Designing a nanobody against tubulin-specific chaperone A

The target is tubulin-specific chaperone A from Porphyridium purpureum.

Target sequence: MAAITARDLKIQTDVVRRLCKELDSYKSELHAHEEKVKQLSAEGEDEARLRQWSNVIEETRNMIPSTEARLSEAVSKLEDTLALAQTSSSSEMQKQIVETENVLERAK

Starting nanobody, numbered sequentially along its chain: QVQLQESGGGLVQAGGSLRLSCAVSGITFSSSPMYWYRQAPGKQRELVAIIVTLGSSSYADSAKGRFTISRDNTKNTVYLQMDNLKPEDTAVYYCNAELNRRDYWGQGTQVTVSS

In silico complex, binder last:
């Protein structure tokens, strides 16, 4: 089998970075939706329309634990690959390792 | 200026399909919830579907299972795929966006479903 490359490590690093961004986005959107429903309810909005917003909130809320699970799996896989990559003396790999460590630190 | 432009309406036989599009400009599309409404002759305008920025969606009972709302943030466009159309779906369909507690509407596109 070929040795782990800097590109292999970069691909997995980018997956973790994307999942962190997605998770933050779902949390932020959930908060915004909850505030929107409070506003609509206080203004006496129609119950059928409030039901549609409630469905959206539940769907958005459900994305958070599923995204957290995907992030945890991606972090574990990236940590394993990072450990293998640290046996390389390539300067290209060393640059990628620094980036990967920064991403992992932000993911925790 | 906020502009919403619907397209894709037309005449279709019952059981058929149509895909509506709504091109949006003048707002930050990627952060705006989008809605489809429809208004049949002699009836009040009704909500058909909502999609929020990250893709969560909900549908009126009359559309559920037959209609699919989607969005393409790179094209600033929201879509409504309408399958298994019925004569009761005949209406003018409107795209709607809310920004800063104001509603913006397109001019509408006519959908006519013949039996």

Nothing here has been measured: the structures and the binding outcomes are all computed predictions.

1. What happens when S58->G removes a small hydroxyl side chain from the nanobody's CDR2? The starting design has no reliable placement on the target, so S58 has no known partners. Predicted affinity falls, and the starting sequence remains the working design. The variant cannot be placed with confidence either, leaving no contacts to explain the loss.

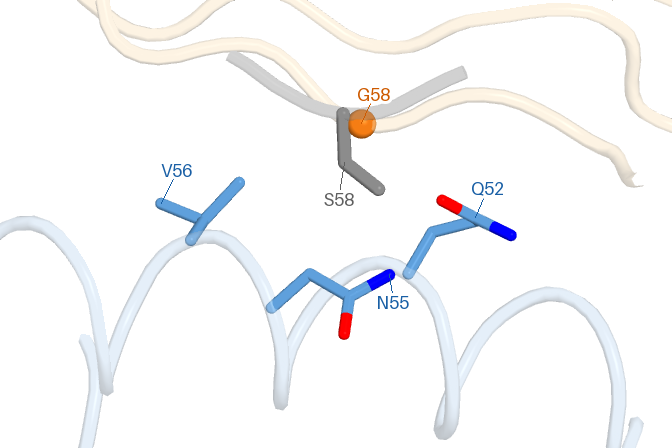
Binder substitution S58->G near target Q52, N55 and V56, with the old side chain in gray, the new one in orange and target residues in blue. These views use one predicted model apiece and draw its polar contacts as dashes; the text goes by what most predictions agree on, which may be fewer bonds.

2. How does S56->R fare, putting a long, positive side chain at another CDR2 position with no assigned contacts? It is expected to enhance affinity and enters the working design. A defined complex now appears, in which binder R56 lies against target Y26, E29 and V56, forms salt bridges with E29 and E59, and hydrogen-bonds to T60. Arginine's reach and charge probably help settle the loop on this acidic, helical surface.

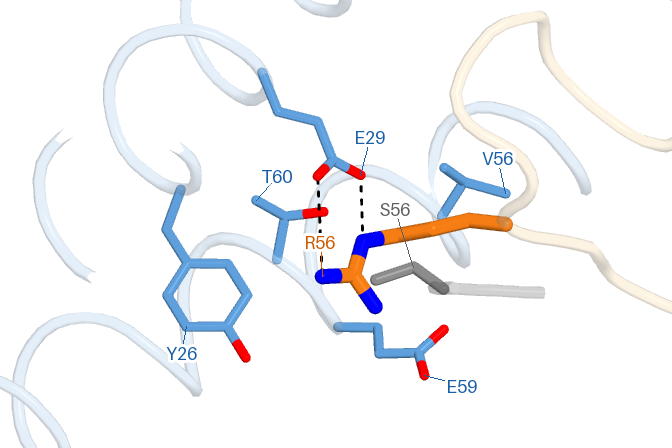
Binder S56->R with target Y26, E29, V56, E59 and T60.

3. What follows from making Y35->N, S57->E and Y59->L together? Binder Y35, in CDR1, rests against target R49 and hydrogen-bonds to W53. In CDR2, S57 grazes target V56 and E59, while the backbone of Y59 bonds to target Q52. Predicted binding is greatly reduced, and no dependable complex remains. Losing the ring at 35 or bringing an acid near target E59 could be responsible, but this trial cannot separate the causes.

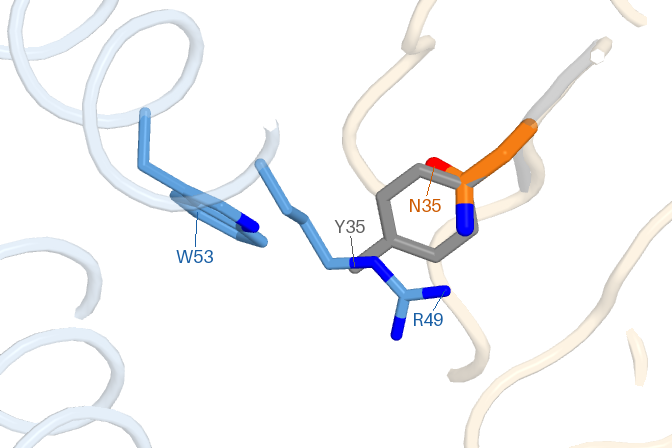
Binder Y35->N, overlaid on the working design's pose, with target R49 and W53.

4. Does the combination P33->E, V52->L and R56->T help or hurt? Binder P33, in CDR1, touches target W53, and V52, in CDR2, sits against target H33, W53 and V56. Binder R56 pairs with target E29 and E59. The variant scores far below the working design, and its placement becomes uncertain. Threonine cannot reproduce the arginine's salt bridges, although the larger side chains at 33 and 52 may also contribute.

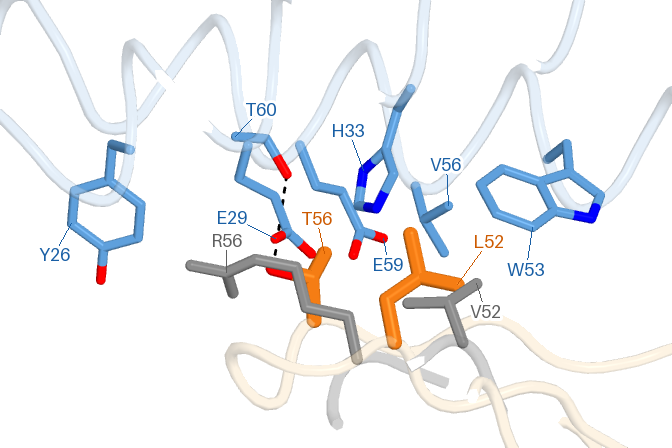
Binder R56->T and V52->L among target residues including E29, H33, W53, V56 and E59.

5. What does one added methyl group do in S57->T, where the binder's serine only brushes target V56 and E59? It is expected to reduce affinity, so the working design keeps serine. Threonine makes the same glancing contacts, which therefore do not explain the difference.

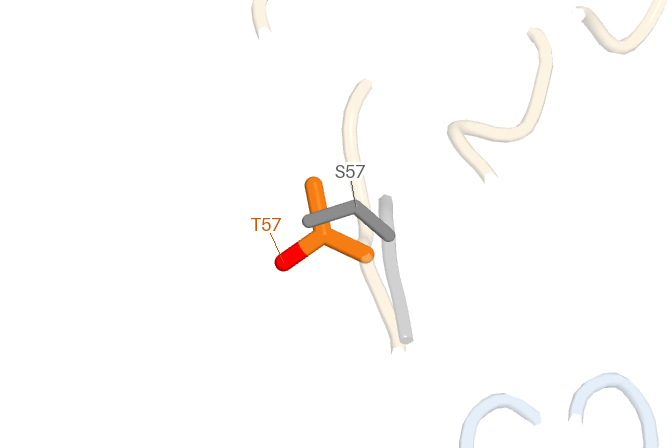
Binder S57->T, with no target residue close enough to be drawn.

6. How does S58->G behave now that the binder carries R56? Here S58 lies against target Q52 and hydrogen-bonds to both Q52 and N55. Predicted affinity falls again, and the nanobody has no clear position on the target. The serine hydroxyl probably supports this particular arrangement by bonding to the target's amide groups, and glycine may also loosen the backbone.

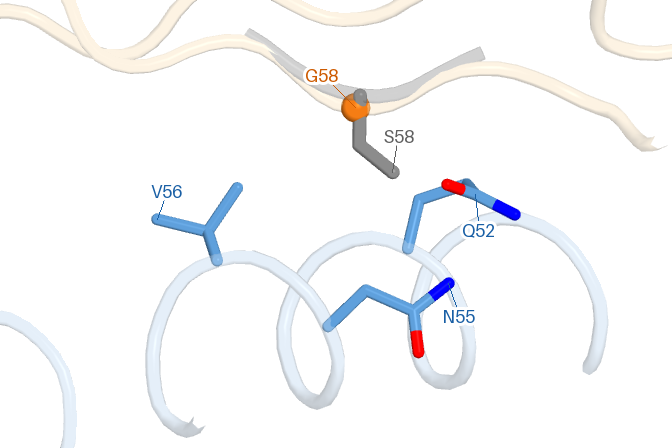
Binder S58->G beside target Q52, N55 and V56.

7. What is the combined effect of P33->D, T53->V and S57->T? Binder P33 contacts target W53, T53 in CDR2 has no consistent partner, and S57 skims target V56 and E59. Predicted binding is improved, and all three substitutions join the working design. Binder D33 stays against target W53 and adds a salt bridge to K36, while binder V53 and T57 gain no contacts. In CDR3, E98 now pairs with target R49, though it also comes near the like-charged target E45. The new charge pairs plausibly explain the gain, especially as S57->T alone scores lower, but the substitutions at 33 and 53 are not tested separately.

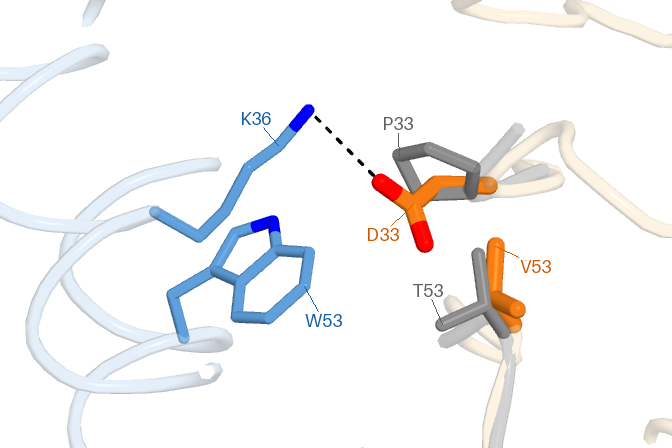
Binder P33->D and T53->V with target K36 and W53.

8. What does R56->S, a return to the starting residue, do in this setting? The binder's arginine leans on target E29 and V56, pairs with E29 and E59, and hydrogen-bonds to T60. Predicted affinity falls steeply, with no trustworthy placement for the variant. Since this is the only substitution, the present arrangement appears to depend on the arginine, whose length and charge serine lacks.

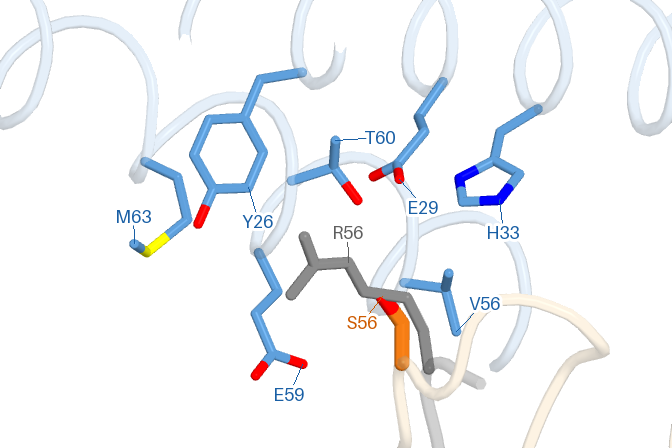
Binder R56->S amid target residues including Y26, E29, V56, E59 and T60.

9. Does it matter which positive residue CDR3 presents, as in R101->K? Binder R101 lies along target Q39 and E43 and forms a salt bridge with the latter. Predicted binding is essentially unchanged, and the working design stays as it is. Lysine touches the same residues without the salt bridge, suggesting that this charge pair adds little.

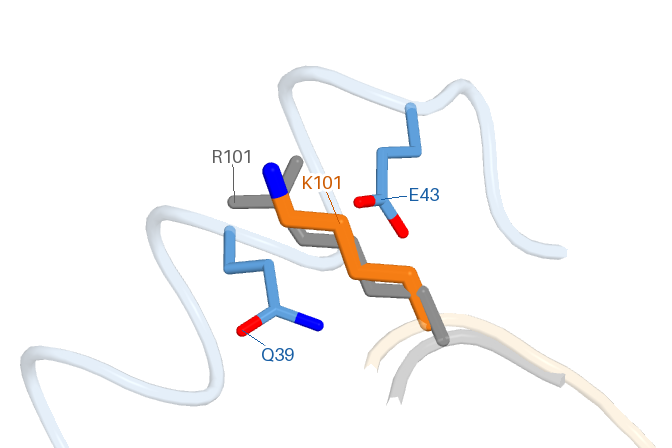
Binder R101->K next to target Q39 and E43.

10. What comes of trimming a CDR1 side chain to a methyl group with Y35->A? The tyrosine rests on target R49 and hydrogen-bonds to W53. This substitution is expected to reduce affinity sharply, and the complex is no longer well defined. Alanine offers neither a broad ring nor a hydroxyl, so it probably leaves a gap against the target. That reading also fits the loss in trial 3, which includes Y35->N.

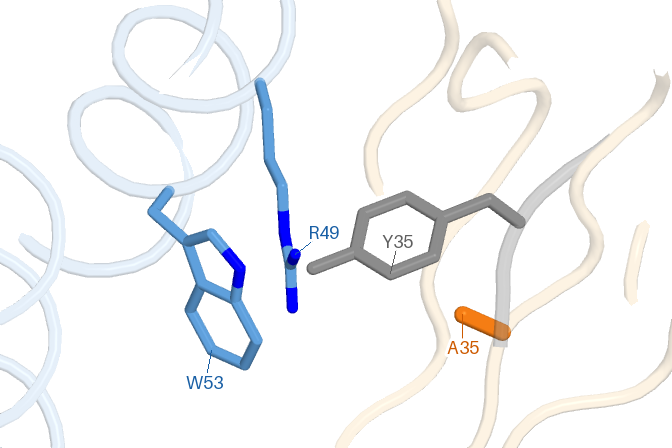
Binder Y35->A facing target R49 and W53.

11. Where do D33->N, R56->S and S58->G take the design? Binder D33 pairs with target K36 and touches W53, binder R56 bridges target E29 and E59, and binder S58 bonds to target Q52 and N55. The variant scores far below the working design and cannot be positioned reliably. It gives up charges at 33 and 56 along with the hydroxyl at 58, and any of these losses could contribute.

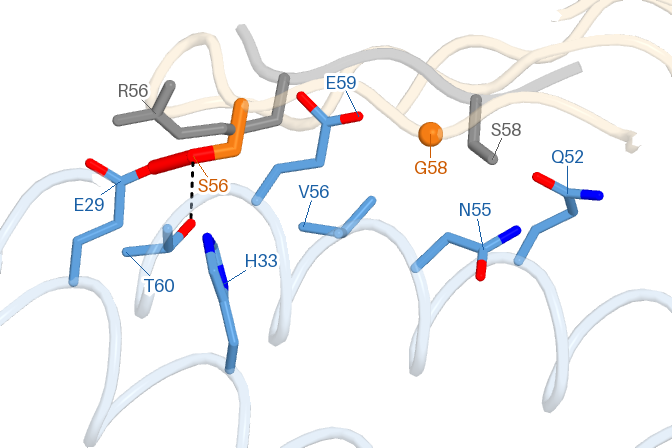
Binder R56->S and S58->G with target residues including E29, Q52, N55, E59 and T60.

12. How does the interface respond to the larger side chains of L54->Y, S58->Y and D103->E? In CDR2, L54 touches target E29 and S58 bonds to target Q52 and N55. In CDR3, D103 forms a salt bridge with target R49. Predicted affinity falls a long way, and no convincing complex emerges. A tyrosine at 58 may crowd the target helix, though the other two substitutions could share the blame.

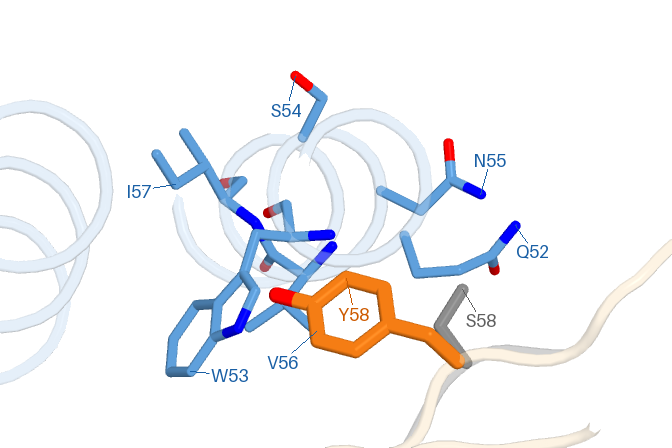
Binder S58->Y, overlaid on the working design's pose, along target residues Q52 to I57.

13. What if CDR3 takes N96->Q, E98->I and D103->E at once? All three existing residues engage target R49, N96 by a hydrogen bond and the acids by salt bridges. Binder E98 also pairs with target K36 and sits near E45. Predicted binding is strongly reduced, and the variant's contacts cannot be read with confidence. Isoleucine would relieve any repulsion from target E45 but forfeit the salt bridges, while the longer side chains at 96 and 103 might misalign the polar network.

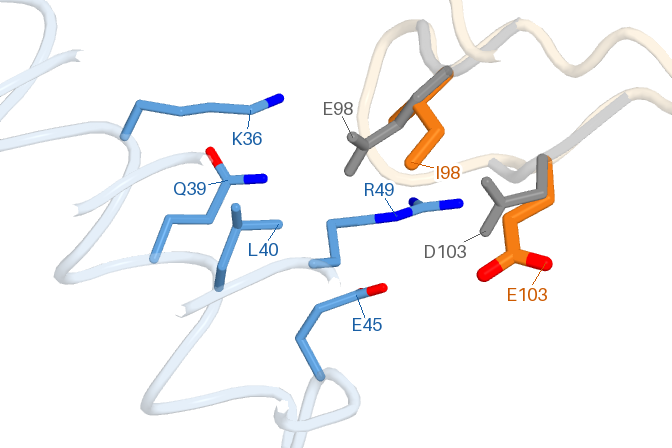
Binder E98->I and D103->E, overlaid on the working design's pose, near target K36, Q39, L40, E45 and R49.

14. What is the effect of V52->P, where the binder's valine nestles against target W53 and V56? The variant scores far below the working design. Proline keeps contact with target W53 but loses V56. Binder I50 also leaves target V56, and binder R56 stops resting on target E29 and V56. A new backbone hydrogen bond from binder L54 to target H33 does not compensate. Proline's constrained backbone probably reshapes CDR2 and lifts it from the hydrophobic patch.

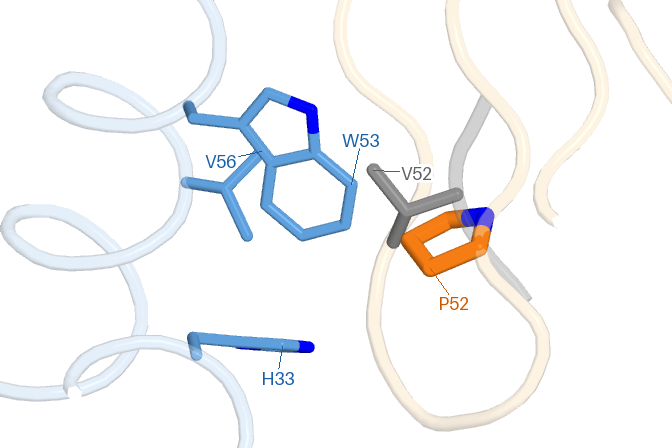
Binder V52->P with target H33, W53 and V56.

15. How does a short, neutral residue perform in R101->S, replacing the arginine that touches target Q39 and pairs with E43? Predicted affinity holds about level, and the substitution is not carried forward. Serine hydrogen-bonds to both target residues. These bonds may stand in for the arginine's contacts, or the position may simply matter little.

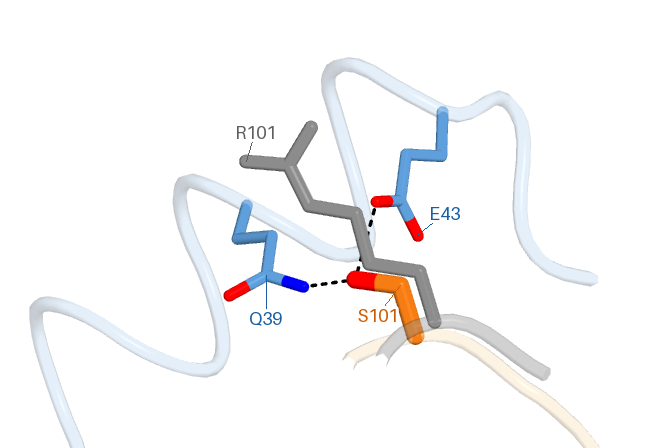
Binder R101->S beside target Q39 and E43.

16. What happens when a hydrophobic substitution, D33->I, accompanies R56->S and S58->G? Binder D33 contacts target K36 and W53, binder R56 engages target E29, V56, E59 and T60, and binder S58 bonds to target Q52 and N55. The set is expected to reduce affinity greatly, and it leaves the nanobody's position unresolved. As in trial 11, the acid at 33 disappears along with polar groups in CDR2, so the loss cannot be assigned to one site.

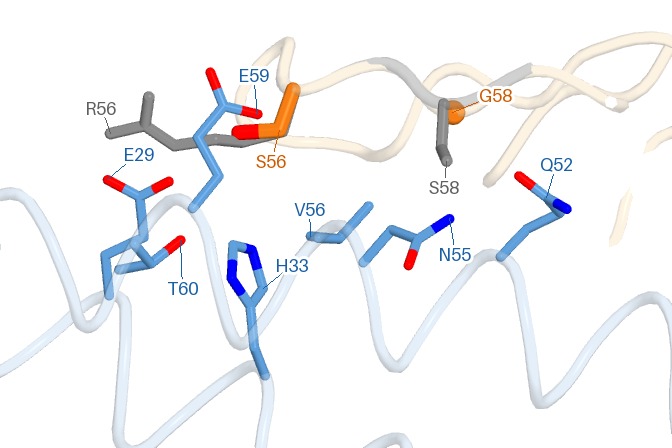
Binder R56->S and S58->G, overlaid on the working design's pose, near target residues including E29, Q52, N55 and E59.

17. What does removing the side chain altogether do in R101->G, given the arginine's contact with target Q39 and salt bridge to E43? Predicted binding is about the same, and the working design retains R101. Glycine only grazes target E43, while binder E98 loses both its salt bridge to target R49 and its close approach to E45. With lysine, serine and glycine all tolerated, position 101 seems to contribute little.

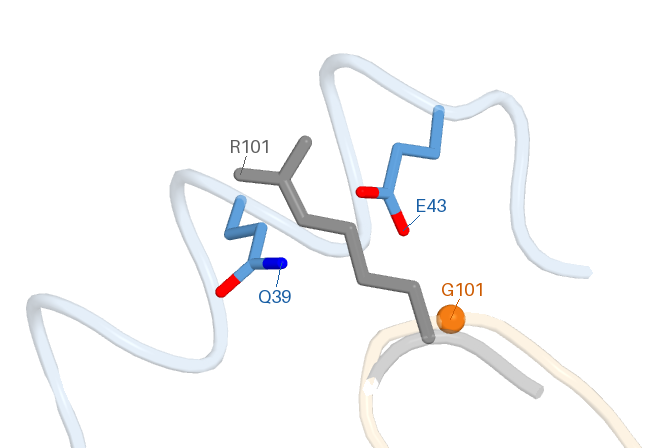
Binder R101->G near target Q39 and E43.

18. What happens when D103->N accompanies R56->S and S58->G? Binder D103 pairs with target R49, binder R56 bridges target E29 and E59, and binder S58 bonds to target Q52 and N55. Predicted affinity rises greatly, and this variant becomes the working design. The nanobody shifts on the target. Its S56 now lies against target V56 and E59 and hydrogen-bonds to the side chain and backbone of T60, while its G58 skims target Q52, N55 and V56. Binder N103 has no lasting partner. Binder D33 leaves target K36 and W53 to bond with H33, close to the like-charged E29, and binder Y35 moves from target R49 onto W53. Smaller CDR2 side chains may permit a different fit, which would explain why substitutions that are costly alone are accepted here. Unlike trials 11 and 16, this one both keeps D33 and neutralizes position 103, so no single substitution earns the credit.

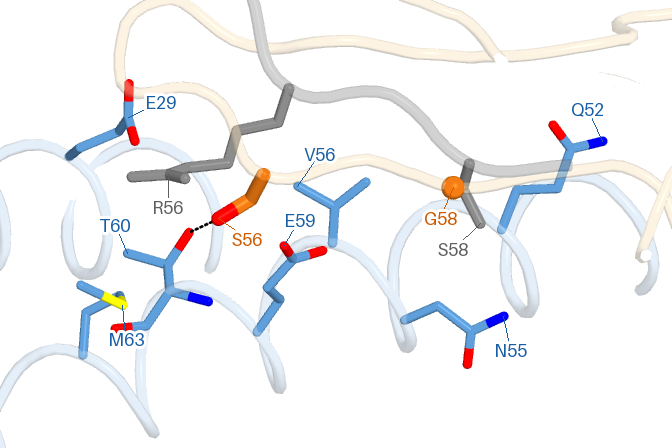
Binder R56->S and S58->G with target E29, Q52, N55, V56, E59, T60 and M63.

19. How do T57->D, G58->P and E98->D affect the shifted complex? Binder T57 now hydrogen-bonds to target E59 through its backbone and side chain, G58 lightly meets target Q52, N55 and V56, and binder E98 pairs with target K36. Predicted affinity falls sharply, no reliable placement survives, and the substitutions are dropped. Aspartate at 57 may repel target E59, proline may strain the backbone, and the shorter acid at 98 may fall short of target K36, but their effects cannot be told apart.

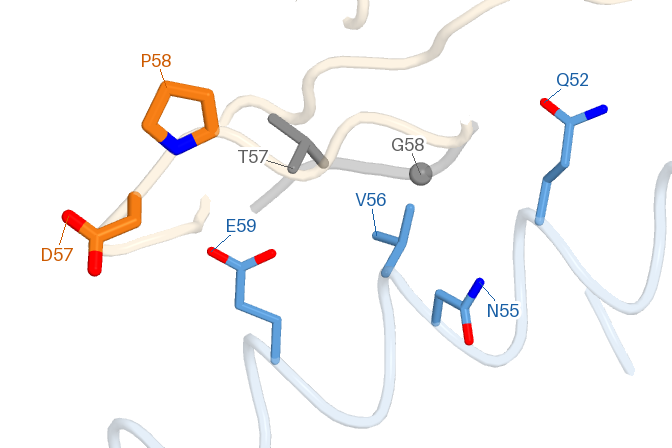
Binder T57->D and G58->P, overlaid on the working design's pose, with target Q52, N55, V56 and E59.

The best design overall comes from trial 18. It carries P33->D, T53->V, S57->T, S58->G and D103->N, with position 56 back at its original serine. It scores far above the starting nanobody, and its interface is predicted with moderate confidence.

Final sequence: QVQLQESGGGLVQAGGSLRLSCAVSGITFSSSDMYWYRQAPGKQRELVAIIVVLGSTGYADSAKGRFTISRDNTKNTVYLQMDNLKPEDTAVYYCNAELNRRNYWGQGTQVTVSS

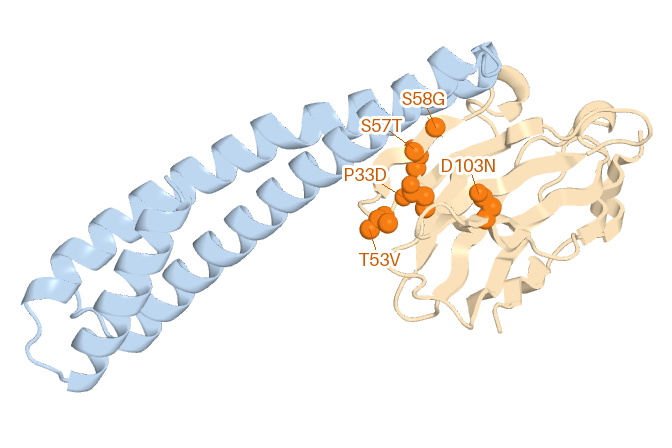
The whole final complex, with the target in pale blue, the binder in pale orange and the side chains that differ from the start as orange spheres.

Against this target, the predictions favor a hydrophobic center built largely from CDR2. Binder I50 and V52 cover target W53 and V56, helped by the aromatic Y35 of CDR1 on W53. On either side, binder L54 meets target S25, Y26 and E29, and framework L47 meets target R49 and Q52.

Around that center, they favor polar groups that match the helical surface. Small hydroxyl residues at binder 56 and 57 bond to target T60 and E59, and the binder backbone at 53 and 54 bonds to target E29. Acids at binder 98 and 61 pair with target K36 and R51 respectively, and binder D33 bonds to target H33. Positions 56, 58 and 103 are best treated as a set: arginine, serine and aspartate suit the earlier arrangement, while serine, glycine and asparagine give the higher predicted affinity. Position 101 is permissive, at least in the earlier arrangement.

The predictions argue against removing the ring at binder 35 or putting proline at 52. With less certainty, because the evidence comes from combined substitutions, they also disfavor an acid at 57, tyrosine or proline at 58, and replacing D33 or E98.